# An antibody Fv against a bacterial TIGR00725 family protein

The target was a bacterial TIGR00725 family protein, possibly a single domain of it.

Target sequence: MALKAGFIFLSPEADPKVDRSTIKTESINIVTIGVADYKMACEVAKELLDQDIKAIELCGGFGNEGVSLVTKAIKGKVPIGVVRFDIHPGLENRSGDIVFNKEAIK

Starting Fv, with each chain numbered sequentially: VH: EVQLVESGGGLVKPGGSLRLSCAASGFTYDHYIMHWVRQAPGKGLEWVSSIYSTYGSIYYADSVKGRFTISRDNSGNSLFLQMNSLRVEDTAVYYCARKDLIRRDDSGETLERNWGQGTLVTVSS VL: QSVLTQTPSASGTPGQRVTISCSGSRSSIAYANIYWFQQFPGAAPQLLIYRNNERASGVPARFSGSKSDTSASLAISGLRSEDEAHYYCAAWIFARQSFVFGGGTKVTVL

In silico complex, binder last:
Amino acid sequence: MALKAGFIFLSPEADPKVDRSTIKTESINIVTIGVADYKMACEVAKELLDQDIKAIELCGGFGNEGVSLVTKAIKGKVPIGVVRFDIHPGLENRSGDIVFNKEAIK
Amino acid sequence: EVQLVESGGGLVKPGGSLRLSCAASGFTYDHYIMHWVRQAPGKGLEWVSSIYSTYGSIYYADSVKGRFTISRDNSGNSLFLQMNSLRVEDTAVYYCARKDLIRRDDSGETLERNWGQGTLVTVSS
Amino acid sequence: QSVLTQTPSASGTPGQRVTISCSGSRSSIAYANIYWFQQFPGAAPQLLIYRNNERASGVPARFSGSKSDTSASLAISGLRSEDEAHYYCAAWIFARQSFVFGGGTKVTVL
């Protein structure tokens, strides 16, 4: 039985009814859903919870308030992850790709 | 075939209220973002408000926030704009317009050109 | 004052190419989809171009849209007398959660 995970991303003019796709792998089924604002994200998160989702990841466009709203909408029942840009304060605000990669990334 | 017909405009004093309606036909209403756009006499276009079909997300221009309320009735294919605390600068022709939600797959579909013909709101002492 | 800035007028003779510009920022141009609307005198505006360069249903191929990081353009090739109208660029600006129109460009056919 594959784990179900969700990825919610913010996109202008997105409609979560149609802007979605599921990638099925041996161990994980991940559904990716576009939303146009935080209200839609909250509703999508509740929908996914009703479908027995085990984790939700939010794209890097979600600010702290957006993450809080989604967490409250699902009452904290599953983990919420947030994608971050890889600029890291401990790496002098650089990407790990600059620090640890043998080839520079622009 | 696709029709948007605005109504409810008229003459009103500053501080007054009007309710605009837009009757929609000829398309599946639940797949479009609906807009109110206005144009003051001799001026350019100004966006007023938008409402999404999915989950009903609503947006307003800063100039109308707290005074105007957009709503839709999907069962009657109608869009509304409740305008309160009207000001002289709200004087304009008000248009309703639709915007297709562009689907992620390429079905060969192109967006229609359709706006309504507008309804005049005059706010004057 | 518009976040999107258009020159107020442009002109050409029949058969010429006329280009209308729409200037903005990365948030109003590069990260947005640009729309163009056509408005004839005394009539409602109508969609001409969406998603930067896609023509609305029934729009002739002589209308084309393009954009760069901070500017969008509408080109009318083979200008005709029936193209005399006002043209507005517009965009949904995601960072502002609002739709914005440019000030409009009156195209005159000489």

All structures and binding outcomes were predicted from computer models of the interface, and none was measured.

## Mutant 1

The predicted affinity of light-chain A30→G/F94→M/Q97→N was compromised relative to the parent sequence, here the starting Fv. F94 had rested against target L10, S11 and P12, Q97 had grazed target A36 and D37, and A30 had no steady partner. The mutant could not be placed confidently on the target, leaving the loss unexplained, and the parent was kept.

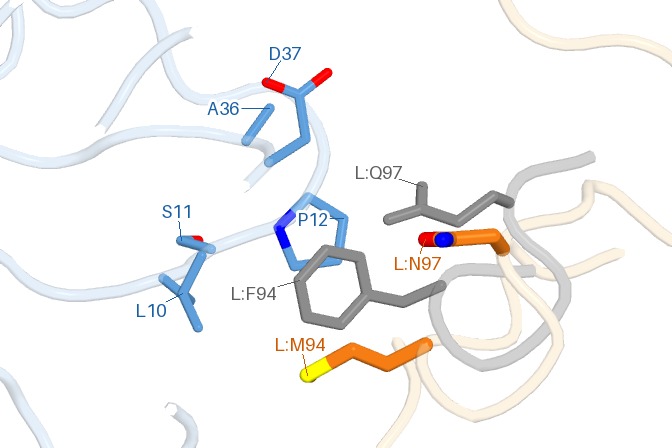
Light-chain F94→M/Q97→N near target L10, S11, P12, A36 and D37, with old side chains gray, new ones orange and target residues blue. Here and below, any dashes link polar atoms that lie close in one sampled model; the text goes by what most predictions agree on, which may be fewer bonds.

## Mutant 2

The variant combining heavy-chain R113→F with light-chain A30→G/F94→M was predicted to engage the target more strongly than the parent. The flexible methionine kept target S11 and P12 but released L10, while F113 and G30 made no steady contact. Elsewhere, heavy-chain H31 and R103 gained packing on target V18, and light-chain Y35 packed against target E13 as heavy-chain K99 ceased to. Since mutant 1 shared both light-chain mutations, their effect apparently depended on context. All three were carried forward.

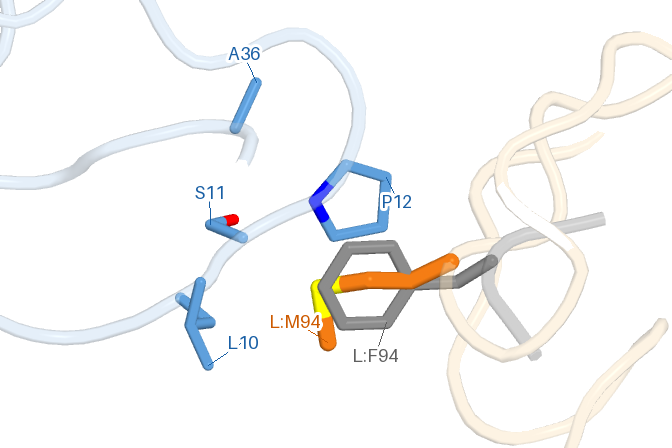
Light-chain F94→M beside target L10, S11, P12 and A36.

## Mutant 3

Heavy-chain Y29→S/T54→D/L101→T with light-chain F99→H came out far behind the parent in computed affinity. T54 had hydrogen-bonded to target D15 and lain along P16 and K17, and L101 had also touched D15. The other two residues were marginal contacts. No reliable pose emerged, although repulsion between the new aspartate and target D15 was one plausible cause. The parent stood.

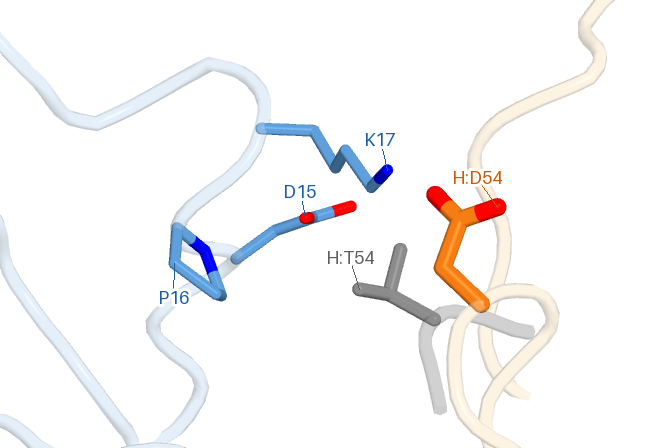
Heavy-chain T54→D, overlaid on the parent's pose, with target D15, P16 and K17.

## Mutant 4

Heavy-chain F113→W with light-chain G30→A/M94→W/Q97→N was expected to leave affinity essentially intact. W94 kept target P12, lost S11 and reached L10 and G61, while N97 lost the glutamine's faint contacts. Positions 113 and 30 still had no steady partner. Heavy-chain K99 regained packing on target E13, but R103 left target V18. Light-chain position 94 thus seemed to accommodate several large hydrophobic side chains. The parent was retained.

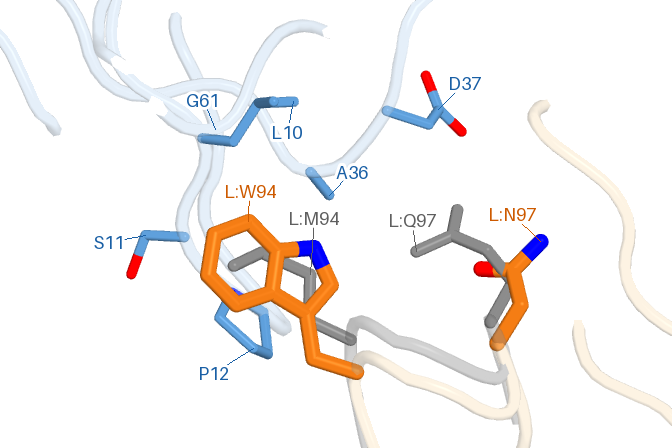
Light-chain M94→W/Q97→N among target L10, S11, P12, A36, D37 and G61.

## Mutant 5

Predicted affinity improved with heavy-chain L101→S and light-chain E54→R/R96→S. Leucine had pressed against target D15, whereas serine only brushed it, and a small polar group may have suited that carboxylate better. Neither light-chain position made steady contact before or after. Light-chain Q97 gained a hydrogen bond to the backbone of target A36, although heavy-chain R103 left target V18. No single mutation could be credited, and all three entered the parent sequence.

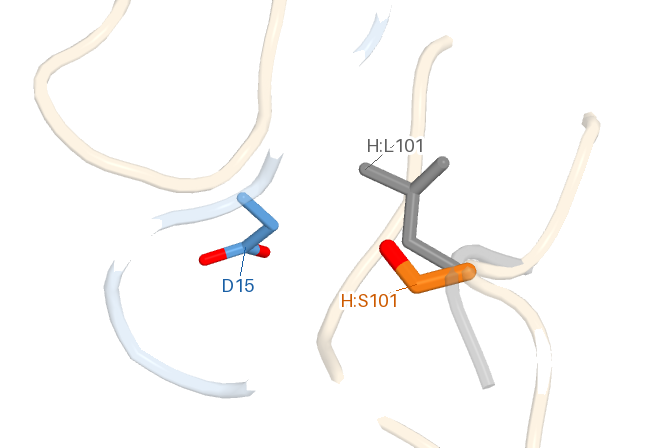
Heavy-chain L101→S beside target D15, with the old binder overlaid on the new pose.

## Mutant 6

The heavy-chain T54→P/S57→N/K99→L and light-chain Y31→P variant was predicted to bind far less strongly than the parent. It altered three partners of target acids: T54 had hydrogen-bonded to D15, S57 to D37, and K99 had formed a salt bridge with E13. Y31 had covered target P89 and G90. The mutant's placement was uncertain, but proline lacks threonine's hydroxyl and leucine lacks lysine's charge, so lost polar pairing probably contributed. It was set aside.

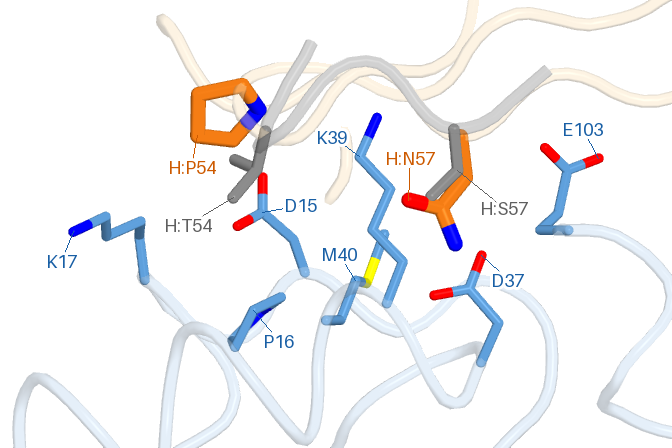
Heavy-chain T54→P/S57→N, overlaid on the parent's pose, near target D15, P16, K17 and D37.

## Mutant 7

Set against the parent, heavy-chain K99→R with light-chain Y31→S/W92→L/M94→S fell far behind in modelled affinity. W92 had packed against target P12 and E13, M94 against P12, G90, L91 and F100, and Y31 against P89 and G90. Shrinking all three probably removed much of the light chain's nonpolar contact. Without a trustworthy pose, it was unclear whether arginine preserved the salt bridge to target E13. The parent was unchanged.

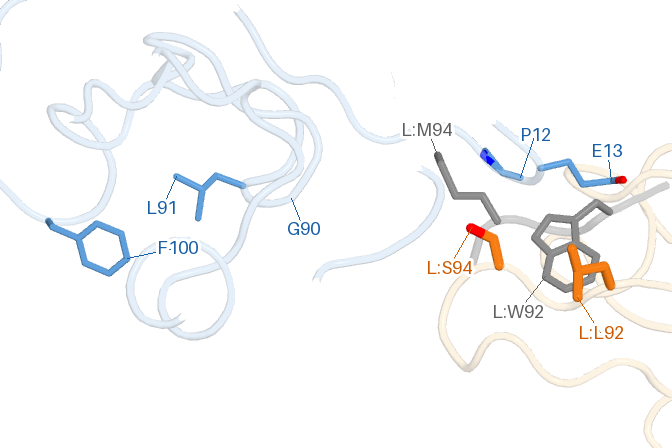
Light-chain W92→L/M94→S with target P12, E13, G90, L91 and F100.

## Mutant 8

Heavy-chain I58→T/S107→P/E112→R with light-chain Q97→N was expected to raise affinity. The shorter amide of N97 kept the hydrogen bond to the backbone of target A36 and the packing on V99 and F100. Position 58 still only skimmed target E103, and positions 107 and 112 made no steady contact.

Any benefit therefore seemed indirect. In the heavy chain, Y59 and R103 gained hydrogen bonds to the backbones of target A36 and R20, respectively, and S101 settled against target D15, while H31 lost a hydrogen bond to that aspartate. This mutant became the parent.

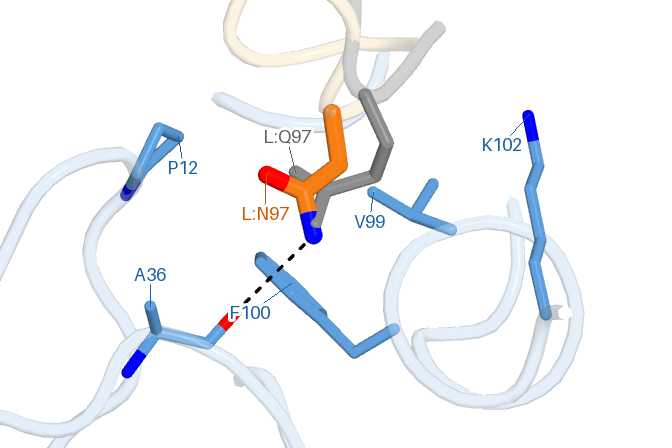
Light-chain Q97→N near target A36, V99, F100 and K102.

## Mutant 9

Computed affinity was compromised by heavy-chain G56→F/T58→S/Y59→F. Phenylalanine at 59 packed on target A36 and D37 but, lacking the hydroxyl, lost the hydrogen bonds to both. This was the likeliest cause, though it was not isolated. F56 only grazed target K39, as glycine had, and S58 lost a faint contact with target E103. Heavy-chain S57 gained packing on target M40. The parent was kept.

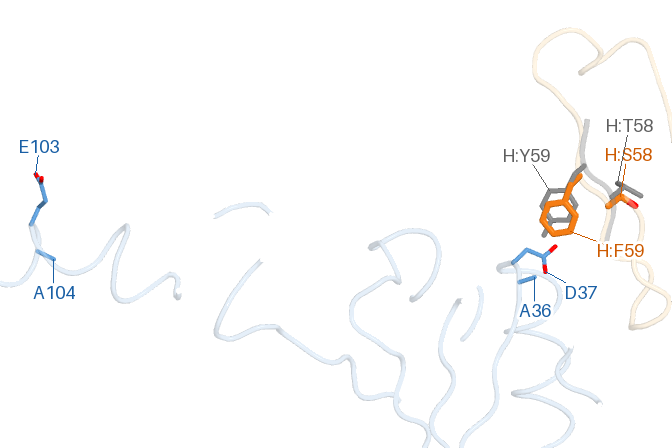
Heavy-chain T58→S/Y59→F beside target A36, D37 and E103.

## Mutant 10

The heavy-chain Y29→F/G56→L/K99→R variant was predicted to engage the target far more weakly than the parent, and it found no dependable pose. Y29 and G56 had made only glancing contact with target V18 and K39, whereas K99 had paired with target E13. As in mutant 7, arginine's bulkier head may have fitted poorly despite retaining the charge. Replacing a loop glycine could also have strained the backbone. None of the three was adopted.

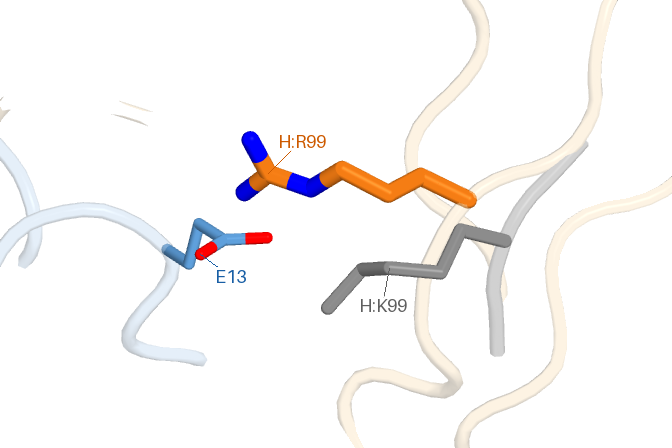
Heavy-chain K99→R, overlaid on the parent's pose, with target E13.

## Mutant 11

Heavy-chain R103→Y with light-chain Y31→V/Y35→A trailed the parent by a wide margin in predicted affinity. R103 had touched target V18 and hydrogen-bonded to the backbone of R20, Y31 had covered target G90, and Y35 had both packed against and hydrogen-bonded to target E13. None of the replacements made steady contact.

Heavy-chain S101 also left target D15, and light-chain N97 lost its bond to target A36. A new salt bridge from heavy-chain R104 to target D19 apparently could not compensate, and the parent remained.

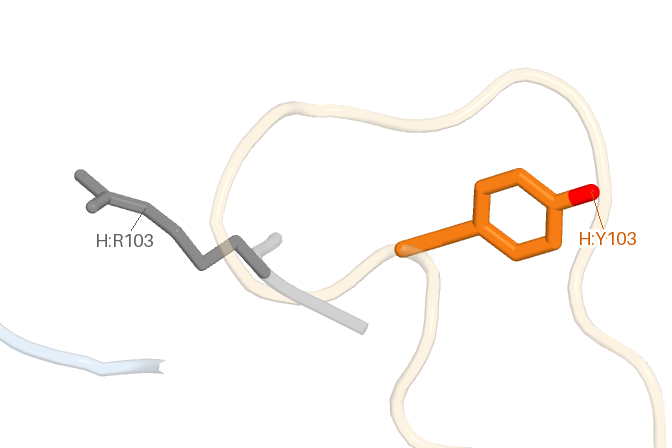
Heavy-chain R103→Y, with the old binder overlaid on the new pose and no target residue close enough to draw.

## Mutant 12

Heavy-chain H31→W with light-chain Y31→S/I93→T was expected to lower affinity. Tryptophan retained target K17 and V18 but lost D15, perhaps suiting that acid less well than the smaller, polar histidine. Light-chain S31 no longer reached target G90, and T93 lost a slight touch on target P12.

In the heavy chain, Y52 traded target A36 for A14 and D15, I33 left target E13, and Y55 lost its backbone hydrogen bond with target K39. The parent was retained.

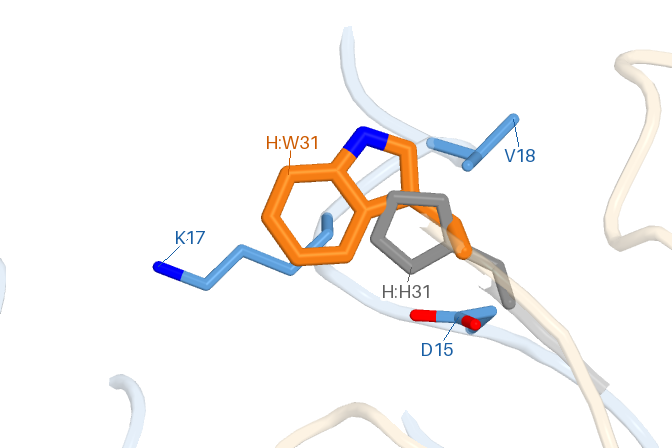
Heavy-chain H31→W against target D15, K17 and V18.

## Mutant 13

Predicted affinity was severely compromised by heavy-chain Y55→I with light-chain A95→K/S96→Q/N97→W. I55 still packed on target P16, M40 and E43, and now K39, but lost the backbone hydrogen bond with K39. K95 and Q96 gave up backbone hydrogen bonds with target R94 and K102, respectively, and K95 only brushed target E92.

W97 spread across target V99 to K102, bonding to the backbone of V99 instead of A36. Heavy-chain Y59 lost its A36 bond too. The larger light-chain residues seemed to disturb a closely fitted loop, which their added packing did not repay. The mutant was discarded.

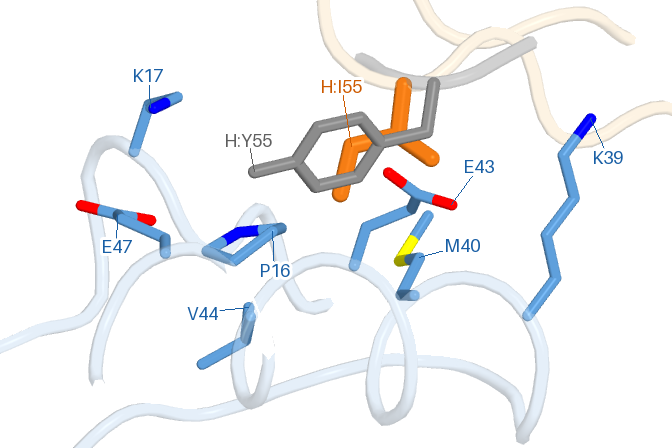
Heavy-chain Y55→I with target P16, K39, M40 and E43.

## Mutant 14

The variant carrying heavy-chain Y32→H and light-chain S96→D/N97→I was modelled as binding far less strongly than the parent. Position 32 remained marginal to target D15. D96 lost the backbone hydrogen bond with target K102, despite offering an opposite charge. I97, which has no side-chain amide, lost target A36, V99 and F100.

Heavy-chain Y59 again lost its A36 bond, and new hydrogen bonds from heavy-chain Y55 to target E47 and from S101 to target D15 apparently fell short of offsetting these losses. The parent stood.

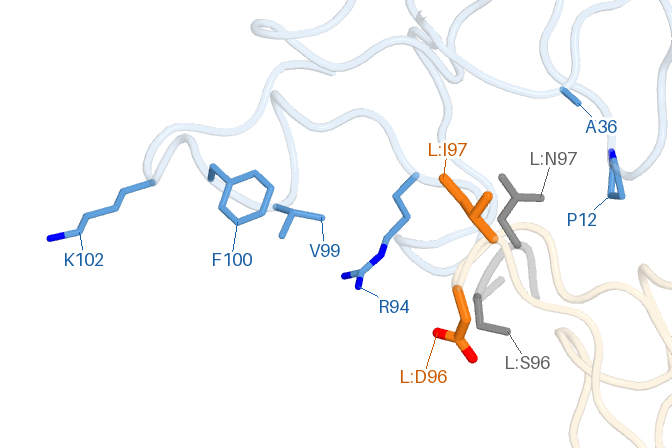
Light-chain S96→D/N97→I near target A36, V99, F100 and K102.

## Mutant 15

In computed affinity, heavy-chain Y32→K/Y52→I/S101→T with light-chain N97→G came out far behind the parent. Y52 had hydrogen-bonded to the backbone of target E13 while packing against E13, A36 and M40, a dual role that isoleucine was unlikely to fill. Glycine removed the side chain that had met target A36, V99 and F100, and the other two mutations bordered target D15. No convincing complex was obtained to separate these effects, and the parent was kept.

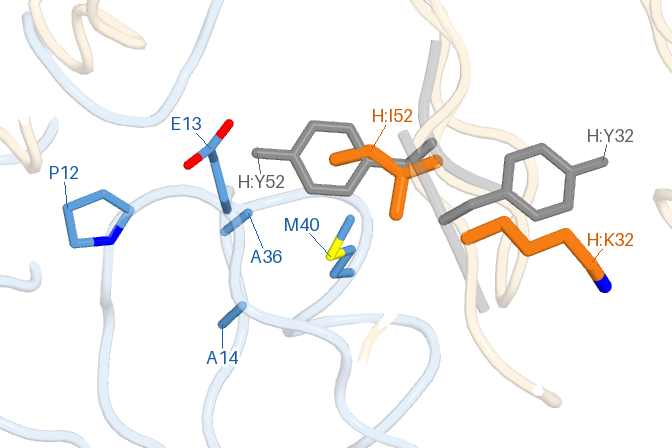
Heavy-chain Y32→K/Y52→I with target E13, A14, A36 and M40.

## Mutant 16

Heavy-chain Y55→N/R103→L with light-chain S96→M was expected to lower affinity sharply. Asparagine offered much less surface than the ring that had spanned target P16, M40 and E43, and leucine lacked arginine's donors for the backbone of target R20. Methionine enlarged a position whose backbone had bonded to target K102. These explanations stayed tentative because the pose was unresolved. The parent was unchanged.

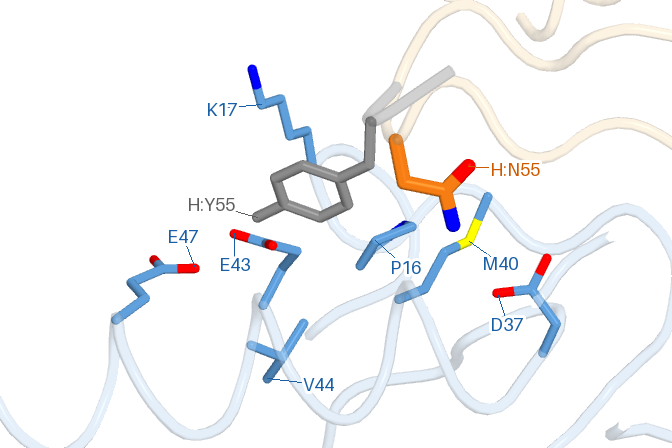
Heavy-chain Y55→N, overlaid on the parent's pose, near target P16, M40 and E43.

## Mutant 17

Predicted affinity was greatly compromised by heavy-chain I33→E/Y55→D/T58→L. I33 had packed against target E13 and Y55 against P16, M40 and E43, while T58 had only skimmed target E103. The mutant could not be positioned reliably, but two new carboxylates facing target glutamates suggested repulsion on top of lost packing. It was not carried forward.

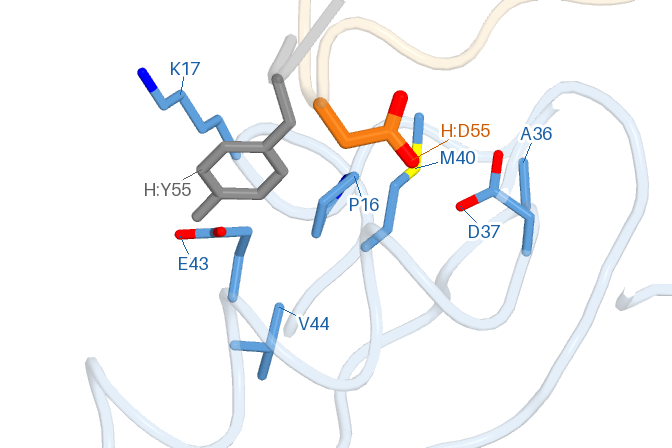
Heavy-chain Y55→D, overlaid on the parent's pose, near target P16, D37, M40 and E43.

## The best design and what the target favored

Mutant 8 was the best overall, with far better predicted binding than the starting Fv and an interface modelled with moderate confidence. It carried heavy-chain I58→T/L101→S/S107→P/E112→R/R113→F and light-chain A30→G/E54→R/F94→M/R96→S/Q97→N.

Final sequence: VH: EVQLVESGGGLVKPGGSLRLSCAASGFTYDHYIMHWVRQAPGKGLEWVSSIYSTYGSTYYADSVKGRFTISRDNSGNSLFLQMNSLRVEDTAVYYCARKDSIRRDDPGETLRFNWGQGTLVTVSS VL: QSVLTQTPSASGTPGQRVTISCSGSRSSIGYANIYWFQQFPGAAPQLLIYRNNRRASGVPARFSGSKSDTSASLAISGLRSEDEAHYYCAAWIMASNSFVFGGGTKVTVL

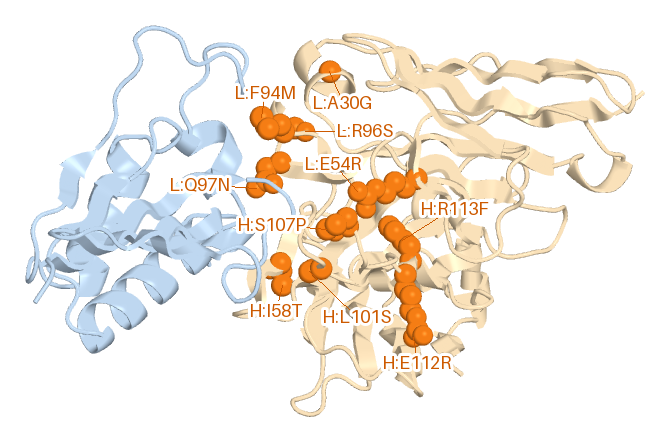
The final complex, with the target pale blue, the binder pale orange and side chains that differ from the start as orange spheres.

Because mutations always came in groups, the preferences of individual positions were inferences. The predictions favored hydrogen-bond donors around three target acids. Target E13 paired with heavy-chain K99 and light-chain Y35, target D15 with heavy-chain T54, and target D37 with the hydroxyls of heavy-chain S57 and Y59. Small, polar heavy-chain S101 sat beside D15, and heavy-chain R103 reached the backbone of target R20.

Around these bonds, the models favored aromatic or hydrophobic cover: heavy-chain Y52 and Y55 on target M40 and its neighbors, heavy-chain H31 on target V18, light-chain W92 and a large nonpolar residue at 94 on target P12, and light-chain Y31 on target G90. Compact light-chain A95, S96 and N97 suited the surface formed by target R94, K102 and A36.

The predictions disfavored mutants that placed carboxylates beside the target's acids, stripped away contacting rings or hydroxyls, replaced heavy-chain K99 even with arginine, or crowded light-chain positions 95 to 97.